Mutating a nanobody against an archaeal RNA-binding protein

Target, an RNA-binding protein from a Thermoplasmata archaeon, possibly a single domain: MATGPAHVLEQALHQRVSLVLKDGRTISGELLGMDEHLNLVLDHSEETTAERTRRLGRLIVRGSSITSLFAPGGMPAKAP

Starting nanobody: EVQLQASGGGLVQPGGSLRLSCAASGITVSYAQMSWYRQAPGKQREVVATILSSGSTKYQDSVEGRFTISRDMAKNTVYLQMNSLKPEDTAVYFCNALGMGGSVAEYWGQGTQVTVSS

Computed backbone of the complex, before any changes:
């Protein structure tokens, strides 16, 4: 886990992050946990679509479902 | 059934050291994310240190360089080595496990009191 999205997420542990999923949904939430496969546990999560924002609470996001990730709490991307 | 048994708290002078232990059963510490939290009187519980299943660690800024989280796979135990203790480190310390195999499950141990005072 030396580079890329895993490194950004490790630095954002316990902070709020935003994810874009392969199906186009945007999920934001507090990054409660992660494993080496980029499976993530988000807490206080919210789903945003073109039509609405929906609270989802605690959920797991599989790394294979993620297109993009952002750490808006001041964590830099590897190549900002 | 998962159990986390925290121990090693006590009274220590400023500048002193303590090592907390969290013995786990029902969960393998190397497959879980393990954390130490602390809660001072009248304060919210806060994360102090985390060790990911990969072995990577993250610390609260105020303890980085003074505290070290580690694990012993043979004993299925997580440690928090606390050096250069300060009065503001006084709190009840809790062990936390986050399991992510299959479904998400979070477990808490009982607290162990750490008191830093002259």
């Amino acid at each position: 886990m030396a580079t890329g999205p895993a490194h950004v997420l490790e630095q954002a542990l316990h902070q709020r992050v935003s994810l874009v999923l392969k199906d186009g949904r945007t999920i934001s939430g507090e990054l409660l946990g992660m494993d080496e496969h980029l499976n993530l546990v988000l807490d206080h999560s919210e789903e945003t679509t073109a039509e609405r924002t929906r609270r989802l609470g605690r959920l797991i996001v599989r790394g294979s479902s993620i297109t993009s990730l952002f750490a808006p709490g001041g964590m830099p991307a590897k190549a900002p | 059934e998962v159990q986390l048994q925290a121990s090693g708290g006590g009274l220590v002078q400023p500048g002193g050291s303590l090592r907390l232990s969290c013995a786990a059963s029902g969960i393998t510490v190397s497959y879980a994310q393990m954390s130490w939290y602390r809660q001072a009187p009248g304060k919210q519980r806060e994360v102090v240190a985390t060790i990911l299943s990969s072995g990577s660690t993250k610390y609260q800024d105020s303890v980085e360089g003074r505290f070290t989280i580690s694990r012993d796979m043979a004993k299925n135990t997580v440690y928090l080595q606390m050096n250069s203790l300060k009065p503001e480190d006084t709190a009840v310390y809790f062990c936390n496990a986050l399991g992510m195999g299959g479904s998400v499950a979070e477990y808490w141990g009982q607290g162990t009191q750490v008191t830093v005072s002259s």

At the starting site, the nanobody's Gln33 in CDR1 hydrogen-bonded to the backbone of target Leu32 and Met34. CDR2 lay against target Glu10, Gln11, Leu13 and His14, while CDR3 covered a hydrophobic patch including target Leu32, Val41 and Ile60 and reached target Arg58.

All structures and outcomes here were computed, and none was confirmed by experiment. Numbering is sequential along each chain, and residues belong to the nanobody unless assigned to the target. Each variant was compared with the current lead, initially the starting nanobody.

1. With phenylalanine in place of Gln33, predicted binding was weaker than for the current lead. The ring could not make glutamine's hydrogen bonds to the target backbone, which may have mattered in this setting. No reliable pose emerged, and the mutation was dropped.

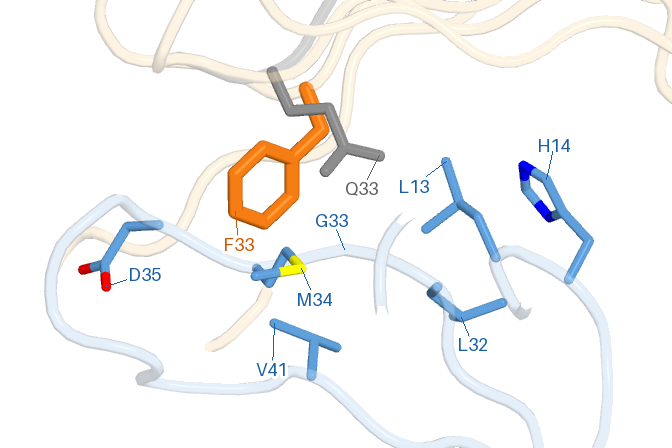
Phenylalanine (orange, new) in place of Gln33 (gray, old), near target Leu32 and Met34 (blue). Dashes in these pictures mark polar contacts in a single prediction; some don't hold up in repeat predictions, and the text doesn't count them.

2. Given serine in place of Gln33, the nanobody was expected to bind less strongly. Serine is polar but was perhaps too short to reach the backbone of target Leu32 and Met34. The pose was uncertain, and Gln33 stayed.

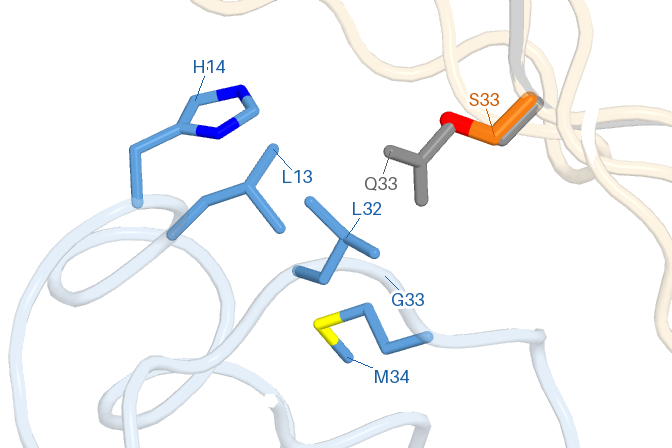
Serine in place of Gln33, overlaid on the lead's pose near target Leu32 and Met34.

3. Next came aspartate in place of Ser54, arginine in place of Lys58 and methionine in place of Leu98. The prediction was greatly reduced binding. Lys58 had touched target Gln11 and Leu13, Leu98 had rested on target Leu32 and Val41, and Ser54 had lacked a steady partner. Without a dependable pose, no single cause could be identified, and all were discarded.

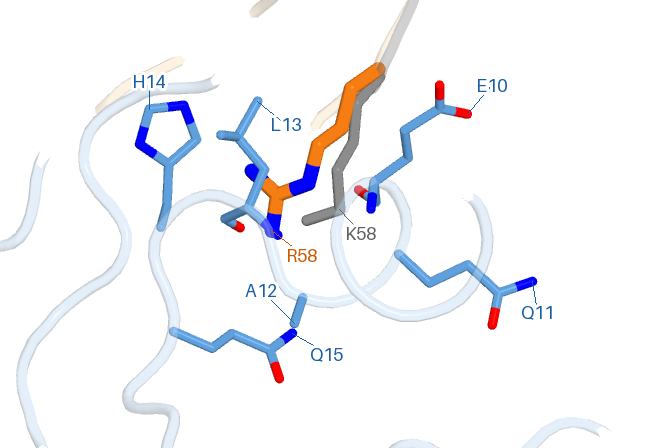
Arginine in place of Lys58, overlaid on the lead's pose near target Gln11 and Leu13.

4. The variant with tyrosine in place of Ser54 was modelled as binding more strongly. Where serine had made no lasting contact, tyrosine hydrogen-bonded to target Glu10 and lay against target Glu10, Asp35 and Glu36. Its long ring and hydroxyl apparently suited this acidic patch. It became the current lead.

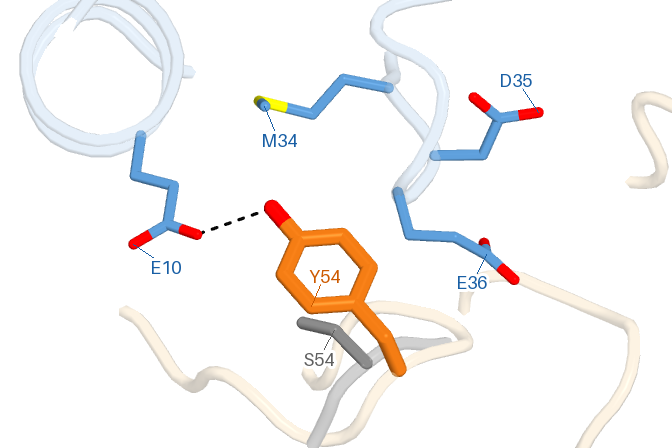
Tyrosine in place of Ser54, with target Glu10, Asp35 and Glu36.

5. Introducing threonine in place of Ser53 left predicted binding about level. Serine had grazed target Asp35 and Glu36, whereas threonine hydrogen-bonded to the latter. Such a bond may gain little over bonding to water, and the mutation was not kept.

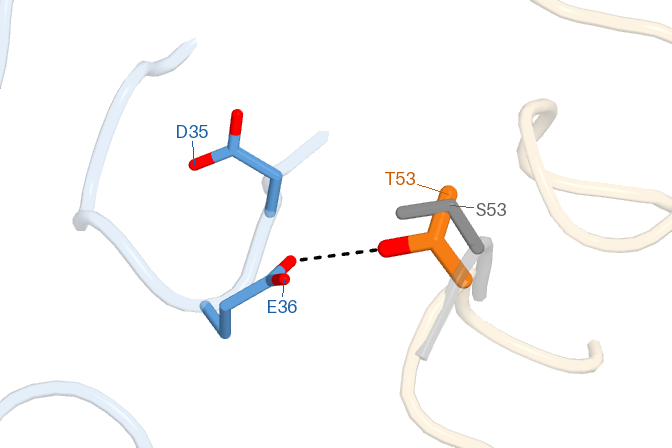
Threonine in place of Ser53, with target Asp35 and Glu36.

6. With glycine in place of Leu98, computed binding fell far below that of the current lead. Glycine has no side chain to cover target Leu32 and Val41, so lost hydrophobic packing was a likely cause. The model found no trustworthy pose, and Leu98 stayed.

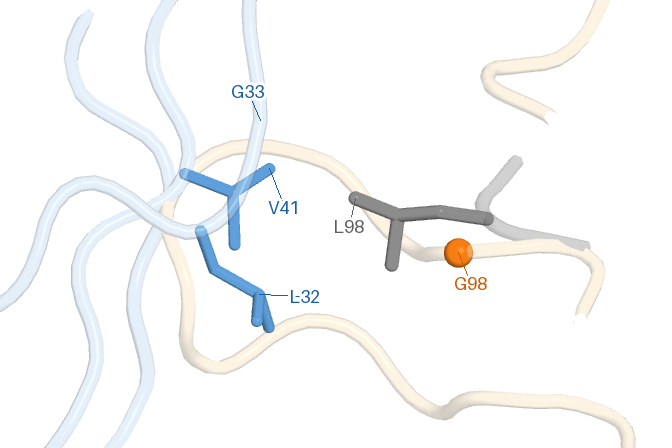
Glycine in place of Leu98, overlaid on the lead's pose near target Leu32 and Val41.

7. Given threonine in place of Ser56, glycine in place of Ser103 and isoleucine in place of Val104, the nanobody was expected to bind more strongly. Isoleucine kept valine's contacts with target Val41, Arg58 and Ile60 and also reached target Leu59. Thr56 traded a hydrogen bond to target Glu10 for packing, Leu52 lost touch with that glutamate, and position 103 still had no steady partner. Fuller hydrophobic coverage may have helped, though no mutation was isolated. All three entered the current lead.

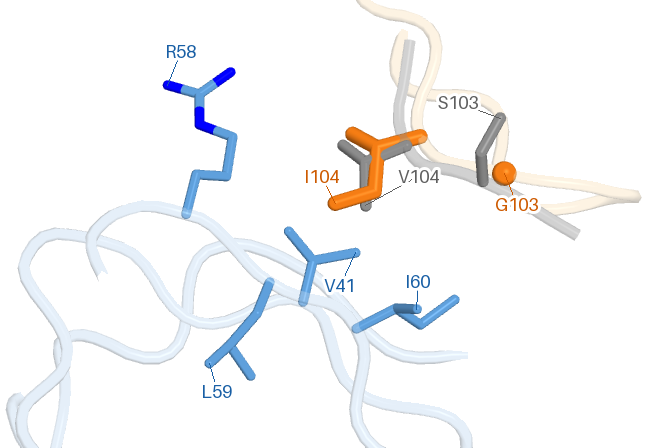
Isoleucine in place of Val104 and glycine in place of Ser103, with target Val41, Arg58, Leu59 and Ile60.

8. Serine in place of both Tyr54 and Thr56 came with valine in place of Ile104. The prediction was much weaker binding. Position 54 lost the acidic patch, and position 104 lost target Arg58 and Leu59. Renewed contacts from Ser56 and Leu52 to target Glu10 evidently did not compensate, and the lead stood.

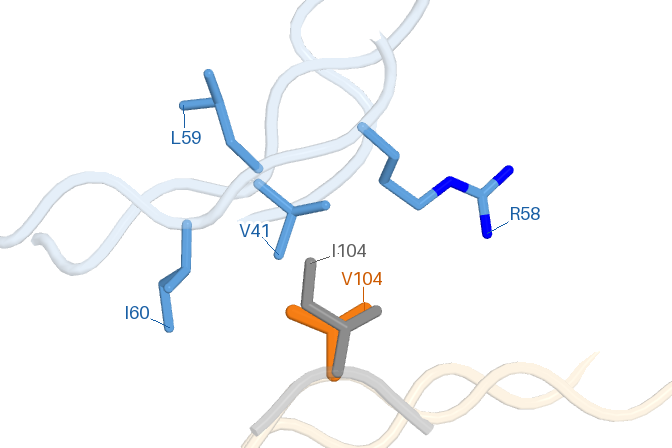
Valine in place of Ile104, with target Val41, Arg58, Leu59 and Ile60.

9. The variant with tryptophan in place of Leu98 and tyrosine in place of both Ile104 and Glu106 was modelled as binding far less strongly. Large rings may have crowded the patch around target Val41, and tyrosine could not reproduce Glu106's salt bridge to target Arg58. No credible pose was available to check either idea, and the variant was dropped.

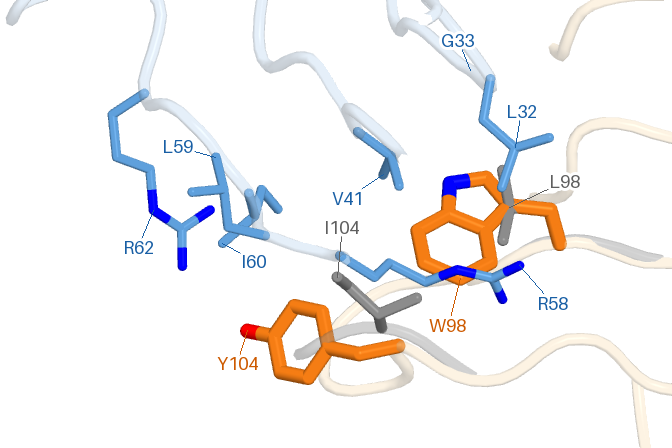
Tyrosine in place of Ile104 and tryptophan in place of Leu98, overlaid on the lead's pose near target Val41 and Ile60.

10. Introducing serine in place of Tyr31, phenylalanine in place of Gln33 and leucine in place of Gly99 raised predicted binding. Phe33 exchanged hydrogen bonds to the target backbone for packing on target Gly33 and Met34. Met100 shifted from target Met34 to Ile60, Leu52 met target Leu13, and Thr56 hydrogen-bonded to target Glu10. Positions 31 and 99 made no steady contact before or after. Since phenylalanine alone had fared poorly in the starting nanobody, its effect probably depended on the surrounding sequence. This became the current lead.

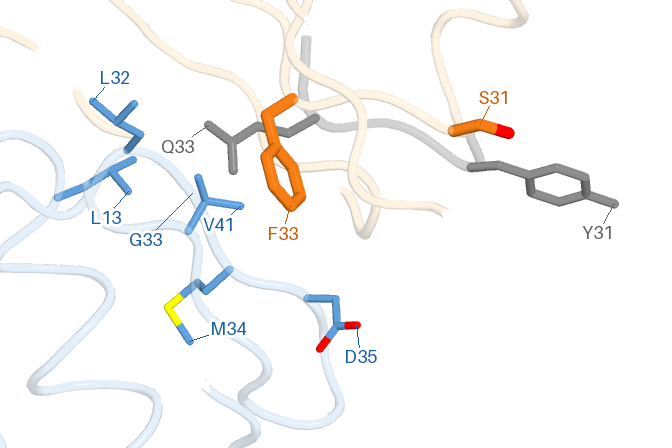
Phenylalanine in place of Gln33 and serine in place of Tyr31, with target Gly33 and Met34.

11. With leucine in place of Phe33, alanine in place of Gly103 and arginine in place of Glu106, predicted binding dropped sharply. The ring on target Gly33 and Met34 was gone, a methyl group was added near target Ile60, and a positive charge replaced the partner of target Arg58. Repulsion was plausible, but the pose was unresolved and the lead remained.

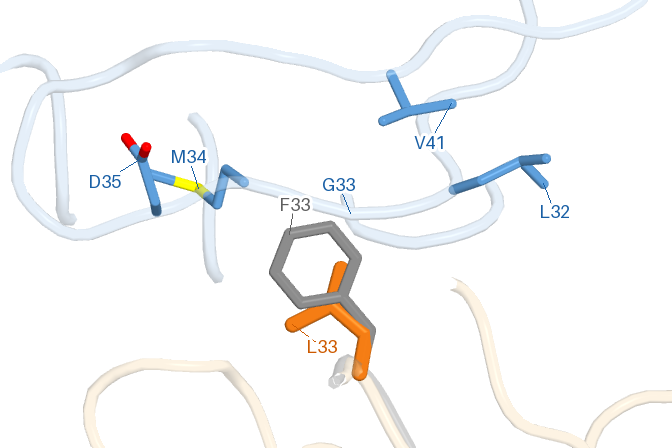
Leucine in place of Phe33, overlaid on the lead's pose near target Gly33 and Met34.

12. Given isoleucine in place of Thr50, tyrosine in place of Met100 and aspartate in place of Glu106, the nanobody was expected to bind less strongly. Ile50 touched target Leu13 and His14 but lost the hydrogen bond to the histidine. Tyr100 kept target Asp35 and Val41 but lost Asn39 and Ile60, perhaps being less adaptable than methionine. Although Asp106 preserved the salt bridge and Phe33 gained target Val41, the variant was set aside.

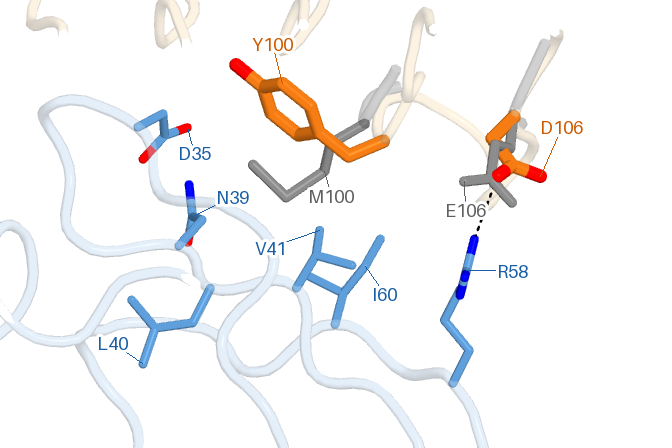
Tyrosine in place of Met100 and aspartate in place of Glu106, with target Asp35, Val41 and Arg58.

13. Next were glutamate in place of Thr50, histidine in place of Leu98 and leucine in place of Ile104. The prediction was a steep loss of binding. Charged or polar groups may have been unwelcome beside target Leu13, Leu32 and Val41, while leucine altered the shape facing target Ile60. An uncertain pose left the cause open, and none was kept.

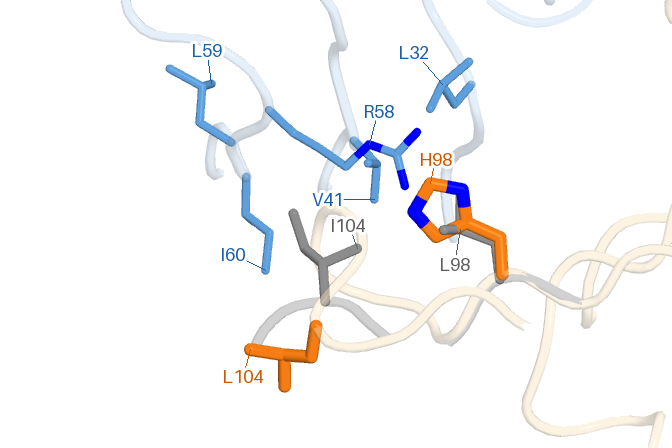
Leucine in place of Ile104 and histidine in place of Leu98, overlaid on the lead's pose near target Leu32, Val41 and Ile60.

14. The variant with isoleucine in place of Leu52, valine in place of Leu98 and alanine in place of Gly103 was modelled as binding much less strongly. The leucines had covered target Leu13, Leu32 and Val41. Their replacements, also hydrophobic, branch closer to the backbone and may have fitted poorly. No firm pose emerged, and the lead was retained.

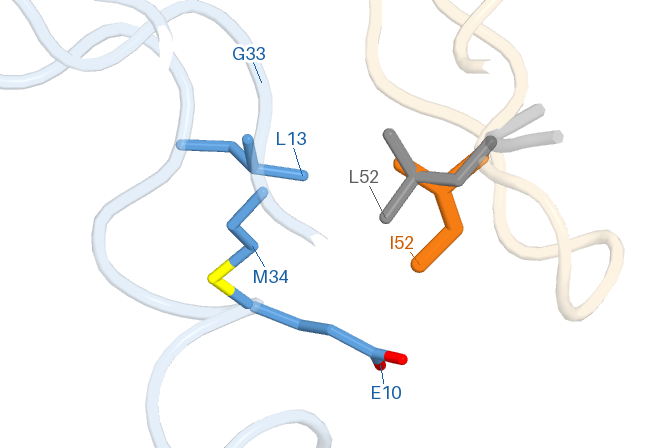
Isoleucine in place of Leu52, with target Glu10, Leu13 and Met34.

15. Introducing serine in place of Ala105 left predicted binding essentially unchanged. Neither side chain steadily touched the target, so the added hydroxyl seemingly had little to act on. Ala105 stayed.

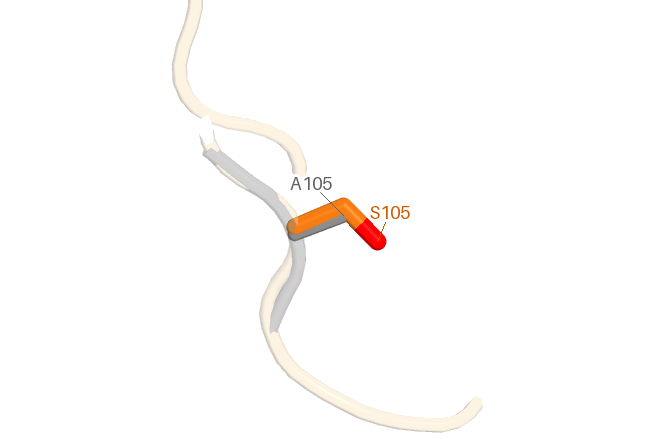
Serine in place of Ala105, with no target residue close enough to be drawn.

16. With proline in place of Leu52, computed binding was far weaker than for the current lead. Proline only brushed target Leu13, and the pose shifted, possibly because its rigid ring distorted CDR2. Tyr54 lost its hydrogen bond to target Glu10, and Thr56 lost that residue entirely. New contacts from Phe33, Tyr37 and Lys58 did not appear to offset this, so Leu52 stayed.

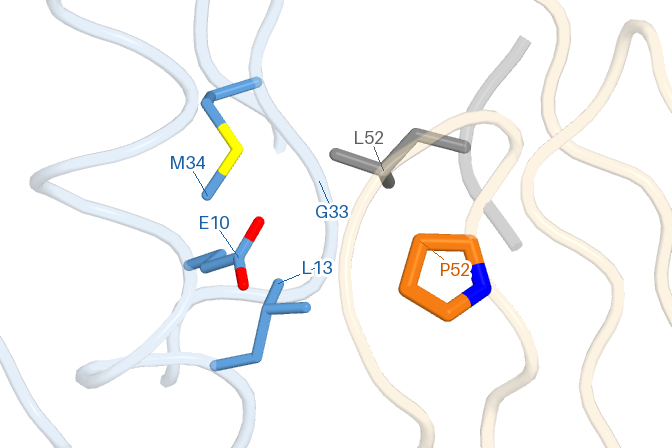
Proline in place of Leu52, with target Glu10 and Leu13.

17. Given glutamine in place of Phe33, serine in place of Tyr54 and valine in place of Ile104, the nanobody was expected to bind less strongly. Gln33 regained its bonds to the target backbone, and Met100 returned to target Gly33 and Met34. However, position 54 lost the acidic patch, position 104 lost target Arg58 and Leu59, and Leu98 left target Val41. These reversions were not kept.

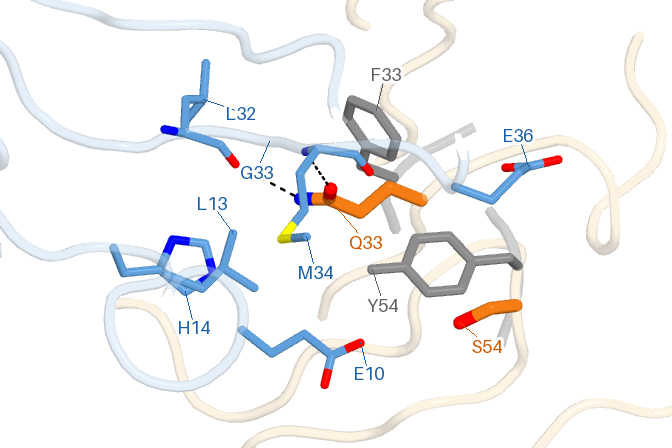
Glutamine in place of Phe33 and serine in place of Tyr54, with target Glu10, Leu32, Met34 and Glu36.

18. Tyrosine in place of Thr50 came with tryptophan in place of Leu52 and glutamine in place of Met100. The prediction was severely reduced binding. The rings may have been too bulky beside target Leu13, and glutamine too polar for target Val41 and Ile60. With no reliable pose, these remained guesses, and the lead stood.

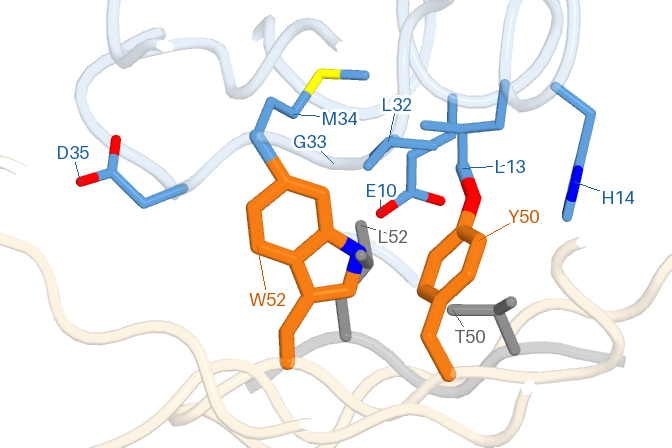
Tryptophan in place of Leu52 and tyrosine in place of Thr50, overlaid on the lead's pose near target Leu13 and His14.

The best design was variant 10, carrying Ser31, Phe33, Tyr54, Thr56, Leu99, Gly103 and Ile104. It had a confidently modelled interface and was predicted to bind far more strongly than the starting nanobody.

Final sequence: EVQLQASGGGLVQPGGSLRLSCAASGITVSSAFMSWYRQAPGKQREVVATILSYGTTKYQDSVEGRFTISRDMAKNTVYLQMNSLKPEDTAVYFCNALLMGGGIAEYWGQGTQVTVSS

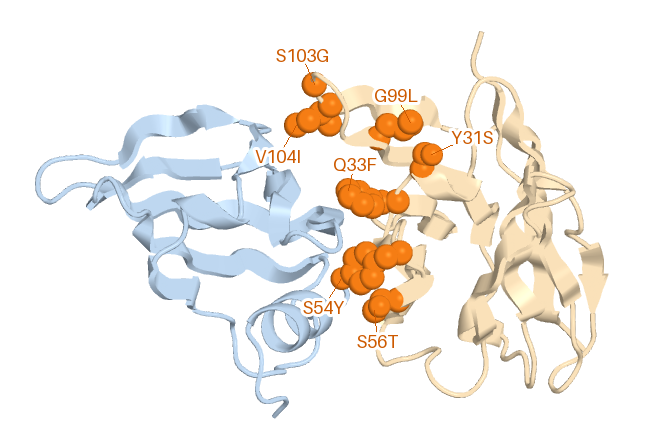
The final complex, with the target pale blue, the nanobody pale orange and side chains that differ from the start as orange spheres.

Against this target, the predictions favored nonpolar side chains of moderate size on the patch around target Leu32, Val41 and Ile60, supplied by Leu98, Met100 and Ile104. They also favored Leu52 against target Leu13 and, in the final sequence context, Phe33 over target Gly33 and Met34.

Among the polar contacts, tyrosine at 54, spanning target Glu10, Asp35 and Glu36, gave the only predicted gain traceable to a single mutation. The favored design also had small hydroxyl side chains at 50 and 56 for target His14 and Glu10, Lys58 bonding to the backbone of target Gln11 and Leu13, and an acid at 106 facing target Arg58.

The predictions disfavored glycine at 98 and proline at 52 most directly. Combined mutations further cautioned against any other replacement of Leu98, large rings at 50, 52, 100 or 104, polar groups on the hydrophobic patch, and a positive charge opposite target Arg58.